# Reshaping a nanobody against a DUF4258 protein

One lysine on a helix of the target, a bacterial DUF4258 domain-containing protein, meets the starting nanobody in three ways: it packs against a tryptophan, hydrogen-bonds to the backbone and forms a salt bridge. All structures and binding effects here are computed predictions, not experimental findings.

Target: MVRYIYLTNYIAKIIKKLYIDLVSPIDFKSTKLNRDEAKKLISKIMTFFPGNIYFSRHSIQELRNDSLSTIDALNLLKSHDSKIHDEGELINGSFRYRLETSNILLVVAFREDGKGLTVITAWDKRKRTGEKT

Starting binder: QVQLVESGGGSVQAGGSLRLSCAASGSTFSSLAFGWYRQAPGKQRELVAAILSGGSTWYADFVKGRFTISRDNAKNTVYLQMNSLKPEDTAVYYCKAADPENVFSLDGYGYWGQGTQVTVSS

Predicted structure:
Amino acid sequence: MVRYIYLTNYIAKIIKKLYIDLVSPIDFKSTKLNRDEAKKLISKIMTFFPGNIYFSRHSIQELRNDSLSTIDALNLLKSHDSKIHDEGELINGSFRYRLETSNILLVVAFREDGKGLTVITAWDKRKRTGEKT
Amino acid sequence: QVQLVESGGGSVQAGGSLRLSCAASGSTFSSLAFGWYRQAPGKQRELVAAILSGGSTWYADFVKGRFTISRDNAKNTVYLQMNSLKPEDTAVYYCKAADPENVFSLDGYGYWGQGTQVTVSS
């Protein structure tokens, strides 16, 4: 009896995952991801949906202020050396994630279908370290 | 207002080369970013390469060094040099002109050409 219970639980987990993937997809705008999940989703978007990268007006202004381009942001999004700083933070109804290298930080939010992202803000960390504040 | 006309598509065997052109009409060419997108049958349109007004370039991972985007501001023309073509590269190729914030998204505001067919046979 106990052995069959364990087997049925394992099969049930597989079936539940397949069912969730087919019928009720995750809303990536409102679902909190951990560091690993967020990094993997960014990689999926950059590989399979590179035409679904959005920039807020604020992020464009912040990039320009630091003499960075939207291409610098895209290169960070593709970088294997980039790290998600923390798990997602809920701001204004969407989870936001900090992606960074030693020099540049991006804040991103995922589109609800997980097939796109918006760069919310960006800056050169060397120019905005706060060492003088 | 900007109008875009793609040309240079056609049929080629795998390993061959093609050069696509996107001729732009309008006085704002030098201030615009440009992107080449492609759409294969049954697939979503996808970004291939982009070039900003300052000349910085970006390429999708599947390009793997085979394509080069360039611009000639004197001729109001953007190019995509495609080398080492594979059957997977078969698609309609579209030129998009937009501001830097809109060139990396399908539904961002911008101007589209009509597309040019590229067919790569094995």

That lysine is K78. The binder's CDR2 lies against its helix, while CDR3 reaches the strand around target I53 and Y54. Numbering is sequential along each chain, not by an antibody scheme. Each round changes the binder, starting from the best design so far.

## Round 1: V to F at position 103, L to E at position 106

In CDR3, V103 has no steady target contact, and L106 makes a backbone hydrogen bond with target G51. The pair of changes appears highly detrimental to predicted binding. No reliable pose emerges, so neither change can be singled out.

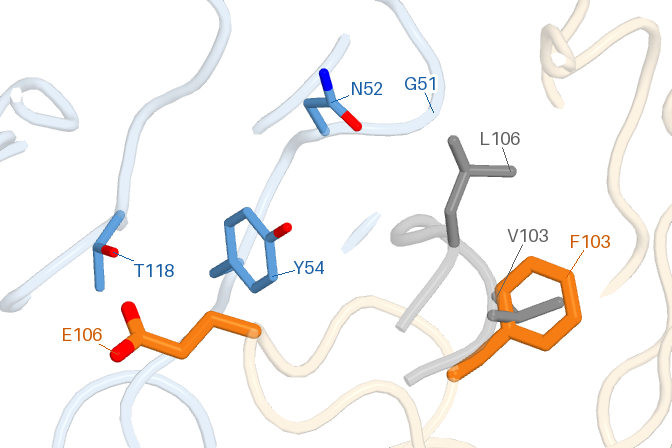
The changes at 103 and 106, laid onto the earlier pose near target G51 and Y54, with old side chains gray, new ones orange and target residues blue. Here and below, any dashes link polar atoms that lie close in one sampled model; some don't hold up in repeat predictions, and the text doesn't count them.

## Round 2: W to F at position 58, L to E at position 106, Y to T at position 109

W58 in CDR2 packs against target P50, I71, L74 and K78. L106 bonds to target G51, and Y109 in CDR3 has no lasting contact. These changes make predicted binding much weaker. Placement is again uncertain, and the cause could lie in either loop.

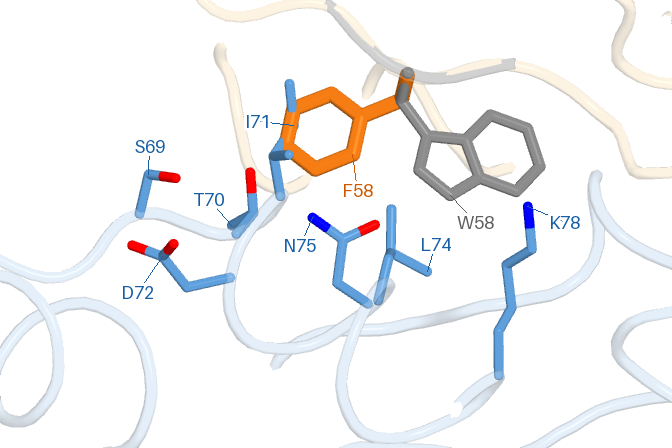
W to F at position 58, laid onto the earlier pose beside target I71, L74 and K78.

## Round 3: W to L at position 58, D to E at position 107

W58 covers the helix, while D107 in CDR3 touches and hydrogen-bonds to target Y54. If both changes are made, the binder is expected to bind far worse. The model cannot place it with confidence. Losing the ring or lengthening the acid could each be responsible.

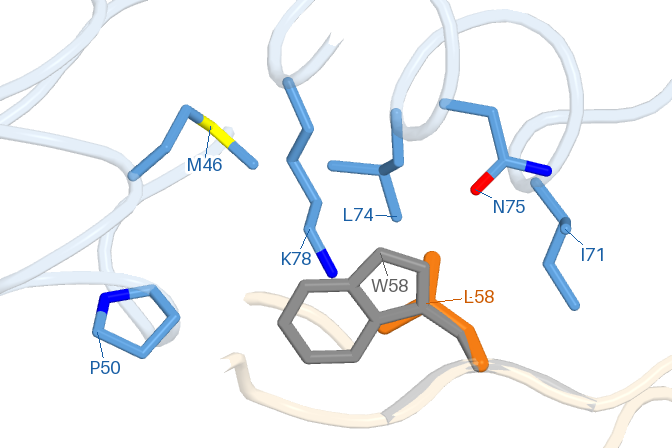
W to L at position 58, laid onto the earlier pose near target P50, L74 and K78.

## Round 4: S to R at position 105

S105 in CDR3 rests against target Y54. Arginine appears strongly detrimental in the prediction, leaving no dependable pose. A long side chain may not fit so close to the strand.

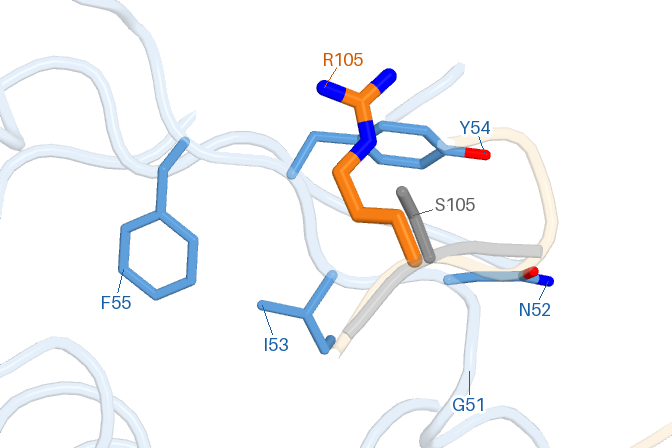
S to R at position 105, laid onto the earlier pose beside target I53 and Y54.

## Round 5: L to D at position 52

L52 in CDR2 leans on target I71. Aspartate makes predicted binding stronger, and this becomes the best design so far.

D52 still touches I71 and adds a hydrogen bond to target S69. Binder S56 now reaches I71 too, and W58 reaches target M46. A short polar side chain probably suits this boundary between polar and hydrophobic surface.

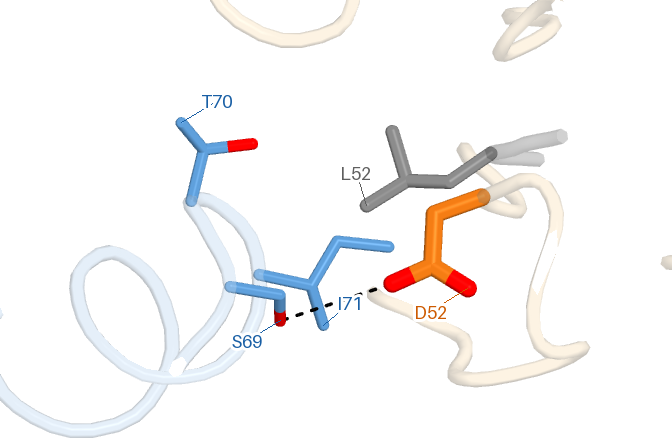
L to D at position 52, with target S69, T70 and I71.

## Round 6: E to D at position 101

E101 in CDR3 lies against target I60. If it is shortened, the binder is predicted to bind much worse, and its position becomes uncertain. The charge is unchanged, which suggests that reach or loop shape matters.

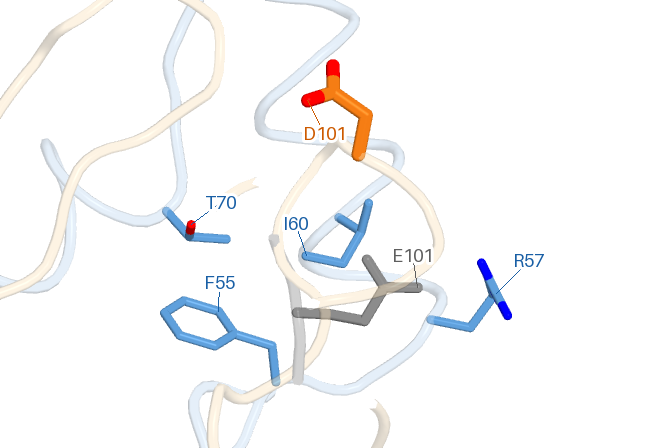
E to D at position 101, laid onto the earlier pose near target R57 and I60.

## Round 7: S to K at position 56, W to Y at position 58, S to M at position 105

Binder S56 touches target I71, W58 spans target M46, P50, I71, L74, N75 and K78, and S105 meets target Y54. The combination appears detrimental to modelled binding.

K56 gains a salt bridge to target D72, and M105 still meets Y54, but Y58 loses P50 and N75. Binder L47 also leaves P50, P100 and F104 lose backbone hydrogen bonds, and binder K64 approaches the like-charged K78. These costs seem to outweigh the salt bridge, though no one change can be blamed.

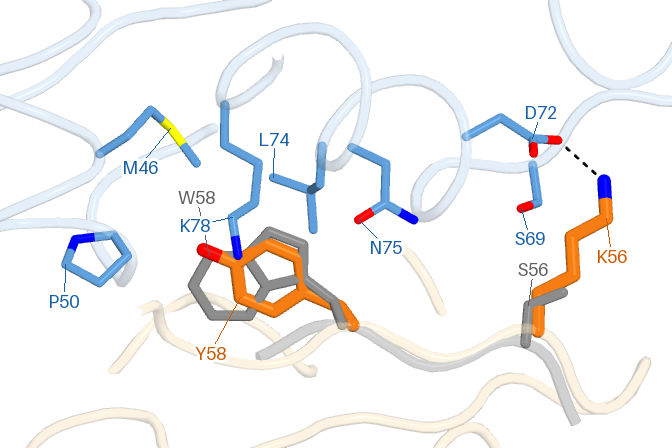
The changes at 56 and 58, with target P50, D72 and K78.

## Round 8: Y to W at position 59, L to G at position 106

Y59 in CDR2 and L106 use their backbones to bond with target K78 and G51, respectively. The changes make computed binding far weaker.

Both bonds survive. Binder F104 gains packing on target I53, while P100 loses its bond to target T70. These small shifts hardly explain so large a drop.

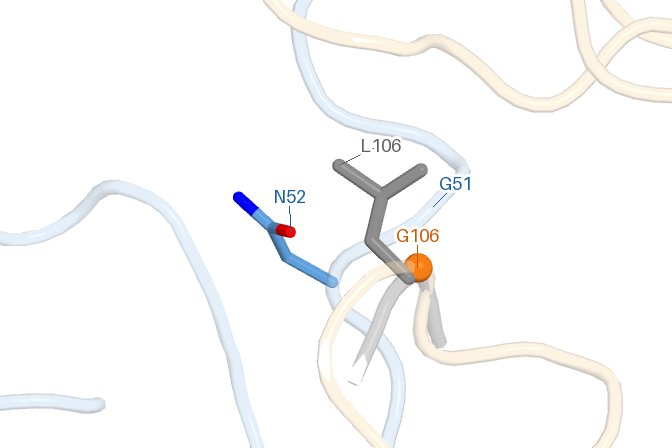
L to G at position 106, beside target G51 and N52.

## Round 9: P to N at position 100, L to N at position 106

P100 in CDR3 makes a backbone hydrogen bond to target T70, and L106 makes one to G51. If both become asparagine, the binder is expected to bind far worse. No convincing pose remains, perhaps because two anchors of the loop are altered together.

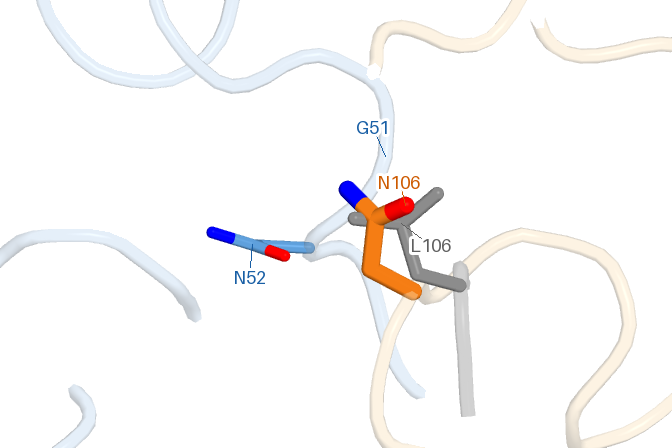
L to N at position 106, near target G51 and N52.

## Round 10: L to E at position 106

Here L106, bonded to target G51, changes alone. Glutamate appears severely detrimental to predicted binding, with no trustworthy placement. The old bond needs only backbone atoms, so the side chain may act indirectly, on how the loop sits in this design.

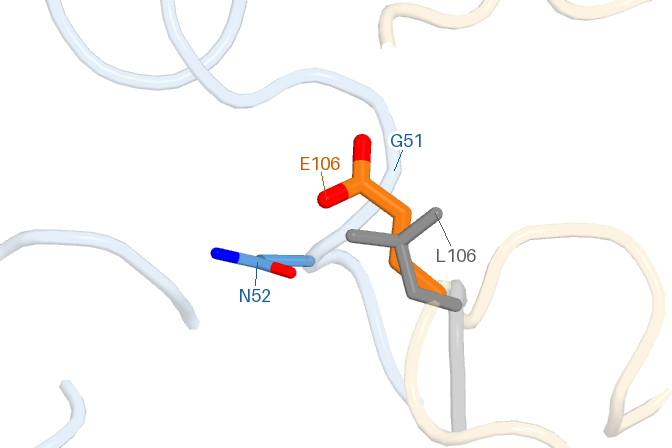
L to E at position 106, near target G51 and N52.

## Round 11: S to Y at position 105

S105 still lies against target Y54. Tyrosine makes predicted binding much weaker, and the model settles on no clear pose. With arginine and methionine also found in poorer designs, space here looks limited.

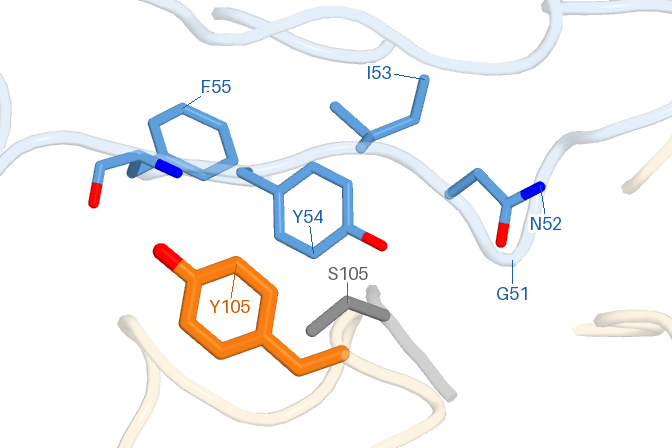
S to Y at position 105, laid onto the earlier pose beside target I53 and Y54.

## Round 12: W to F at position 58

W58 stretches from target M46 and P50 across the helix bearing K78. If phenylalanine replaces it, the binder is predicted to bind better. The change is carried forward alongside D52.

F58 keeps target M46, P50, L74 and K78 but releases I71 and N75. A compact nonpolar ring may fit this patch more comfortably, despite touching less of it. Round 2 included the same change, but with other changes and without D52.

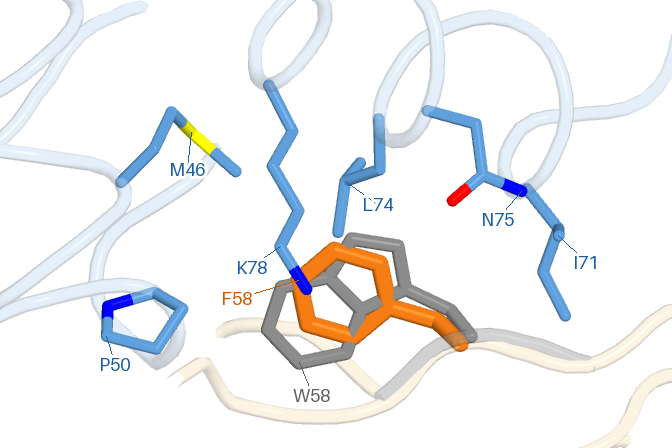
W to F at position 58, among target M46, P50, L74 and K78.

## Round 13: V to F at position 103, L to E at position 106

The changes from round 1 return, now with D52 and F58 present. V103 has no steady contact, and L106 bonds to target G51. The pair appears beneficial to predicted binding, and both are kept.

CDR3 pairs differently with the strand. E106 and F104 both form backbone hydrogen bonds with target F55, and E106 packs against target S56 and T118. Binder E101 and N102 bond to target R57, while F103 has no steady contact. Binder S56, P100 and E101 lose earlier contacts with target I71, T70 and I60, respectively.

The new pairing plausibly explains the gain, though neither change is isolated in this background. The same changes can evidently have opposite effects depending on the rest of the binder.

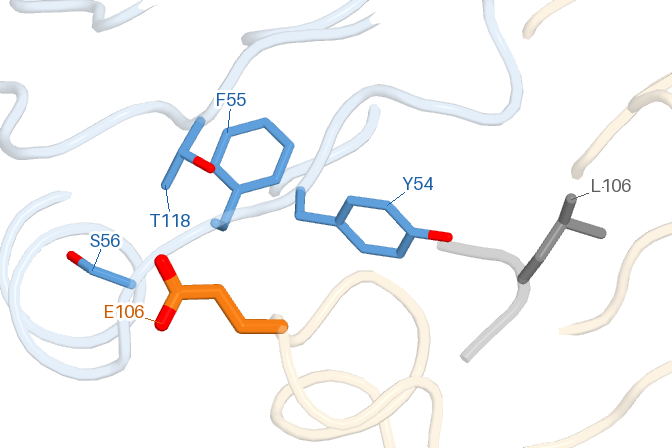
L to E at position 106, with the old binder laid onto the new pose near target F55, S56 and T118.

## Round 14: F to I at position 104

F104 in CDR3 bonds to the backbone of target F55 and packs against F55, T70 and L74. Isoleucine makes modelled binding far weaker.

I104 touches only target I53 and L74. Both backbone bonds to F55 vanish, as do the bonds to target R57. Binder S56 gains a hydrogen bond to target D72, but D52 comes close to that same acid. The ring probably holds the loop in place between strand and helix.

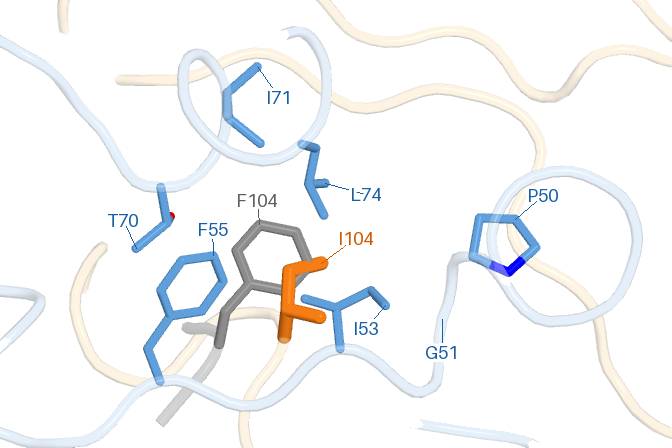
F to I at position 104, among target I53, F55, T70 and L74.

## Round 15: D to S at position 52, P to K at position 100, G to S at position 110

D52 bonds to target S69 and touches I71. In CDR3, P100 only grazes target T70, and G110 has no steady contact. If these changes are made, the binder is expected to bind better, so they are carried forward.

S52 keeps I71 but loses S69, S110 makes no lasting contact, and K100 sits near the like-charged target R64. The gains lie elsewhere: binder S56 bonds to target D72, E101 packs on R64, and the F103 backbone bonds to T70. Removing an acid near D72 may help, but the credit cannot be divided.

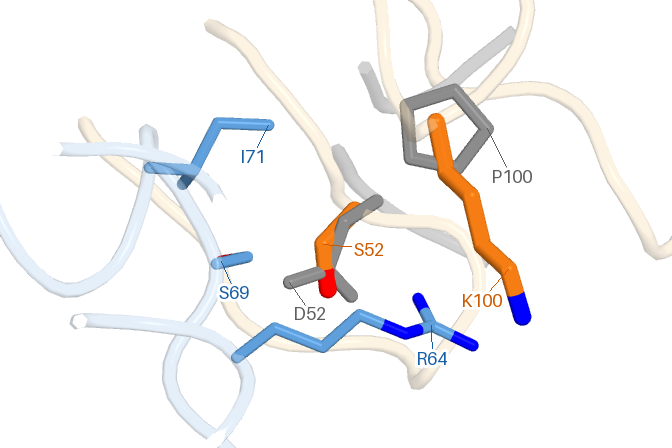
The changes at 52 and 100, with target R64, S69 and I71.

## Round 16: F to Y at position 104

F104 now packs against target F55, T70, I71 and L74 and retains its backbone bond. Tyrosine appears detrimental to predicted binding.

Y104 keeps that bond but loses I71, and E106 slips off target S56. The added hydroxyl probably fits poorly in this largely nonpolar space.

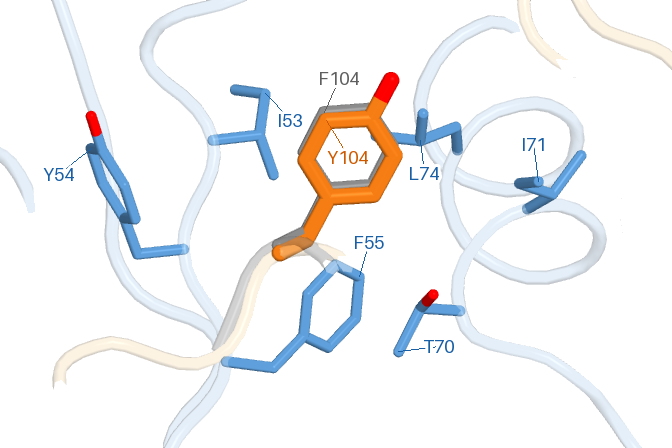
F to Y at position 104, among target F55, T70, I71 and L74.

## The best design overall

The round 15 design comes out on top, with a confidently modelled interface and much stronger predicted binding than the start. Its new residues are S52, F58, K100, F103, E106 and S110.

Final binder: QVQLVESGGGSVQAGGSLRLSCAASGSTFSSLAFGWYRQAPGKQRELVAAISSGGSTFYADFVKGRFTISRDNAKNTVYLQMNSLKPEDTAVYYCKAADKENFFSEDGYSYWGQGTQVTVSS

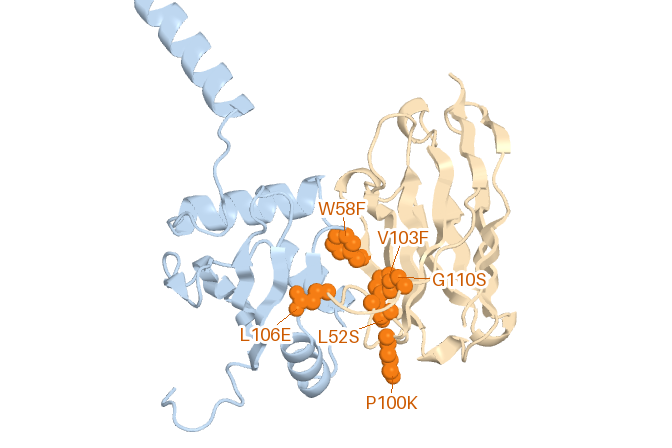
The whole final complex, with the target pale blue, the binder pale orange and side chains that differ from the start as orange spheres.

## What this target wants from a binder

The predictions favor two phenylalanines: binder F58 on target M46, P50, L74 and K78, and binder F104 among target F55, T70, I71 and L74. They also favor backbone pairing of binder positions 104 and 106 with target F55, although E106 helps only in a suitable context and is never credited alone.

Around this core, the favored design has a small polar residue at 52, beside target I71, and a serine at 56 bonding to target D72. Binder acids D61, E101 and D107 form salt bridges with target K78, R64 and R57, respectively.

The predictions argue against bulk at 105, a shorter acid at 101, and isoleucine or tyrosine at 104.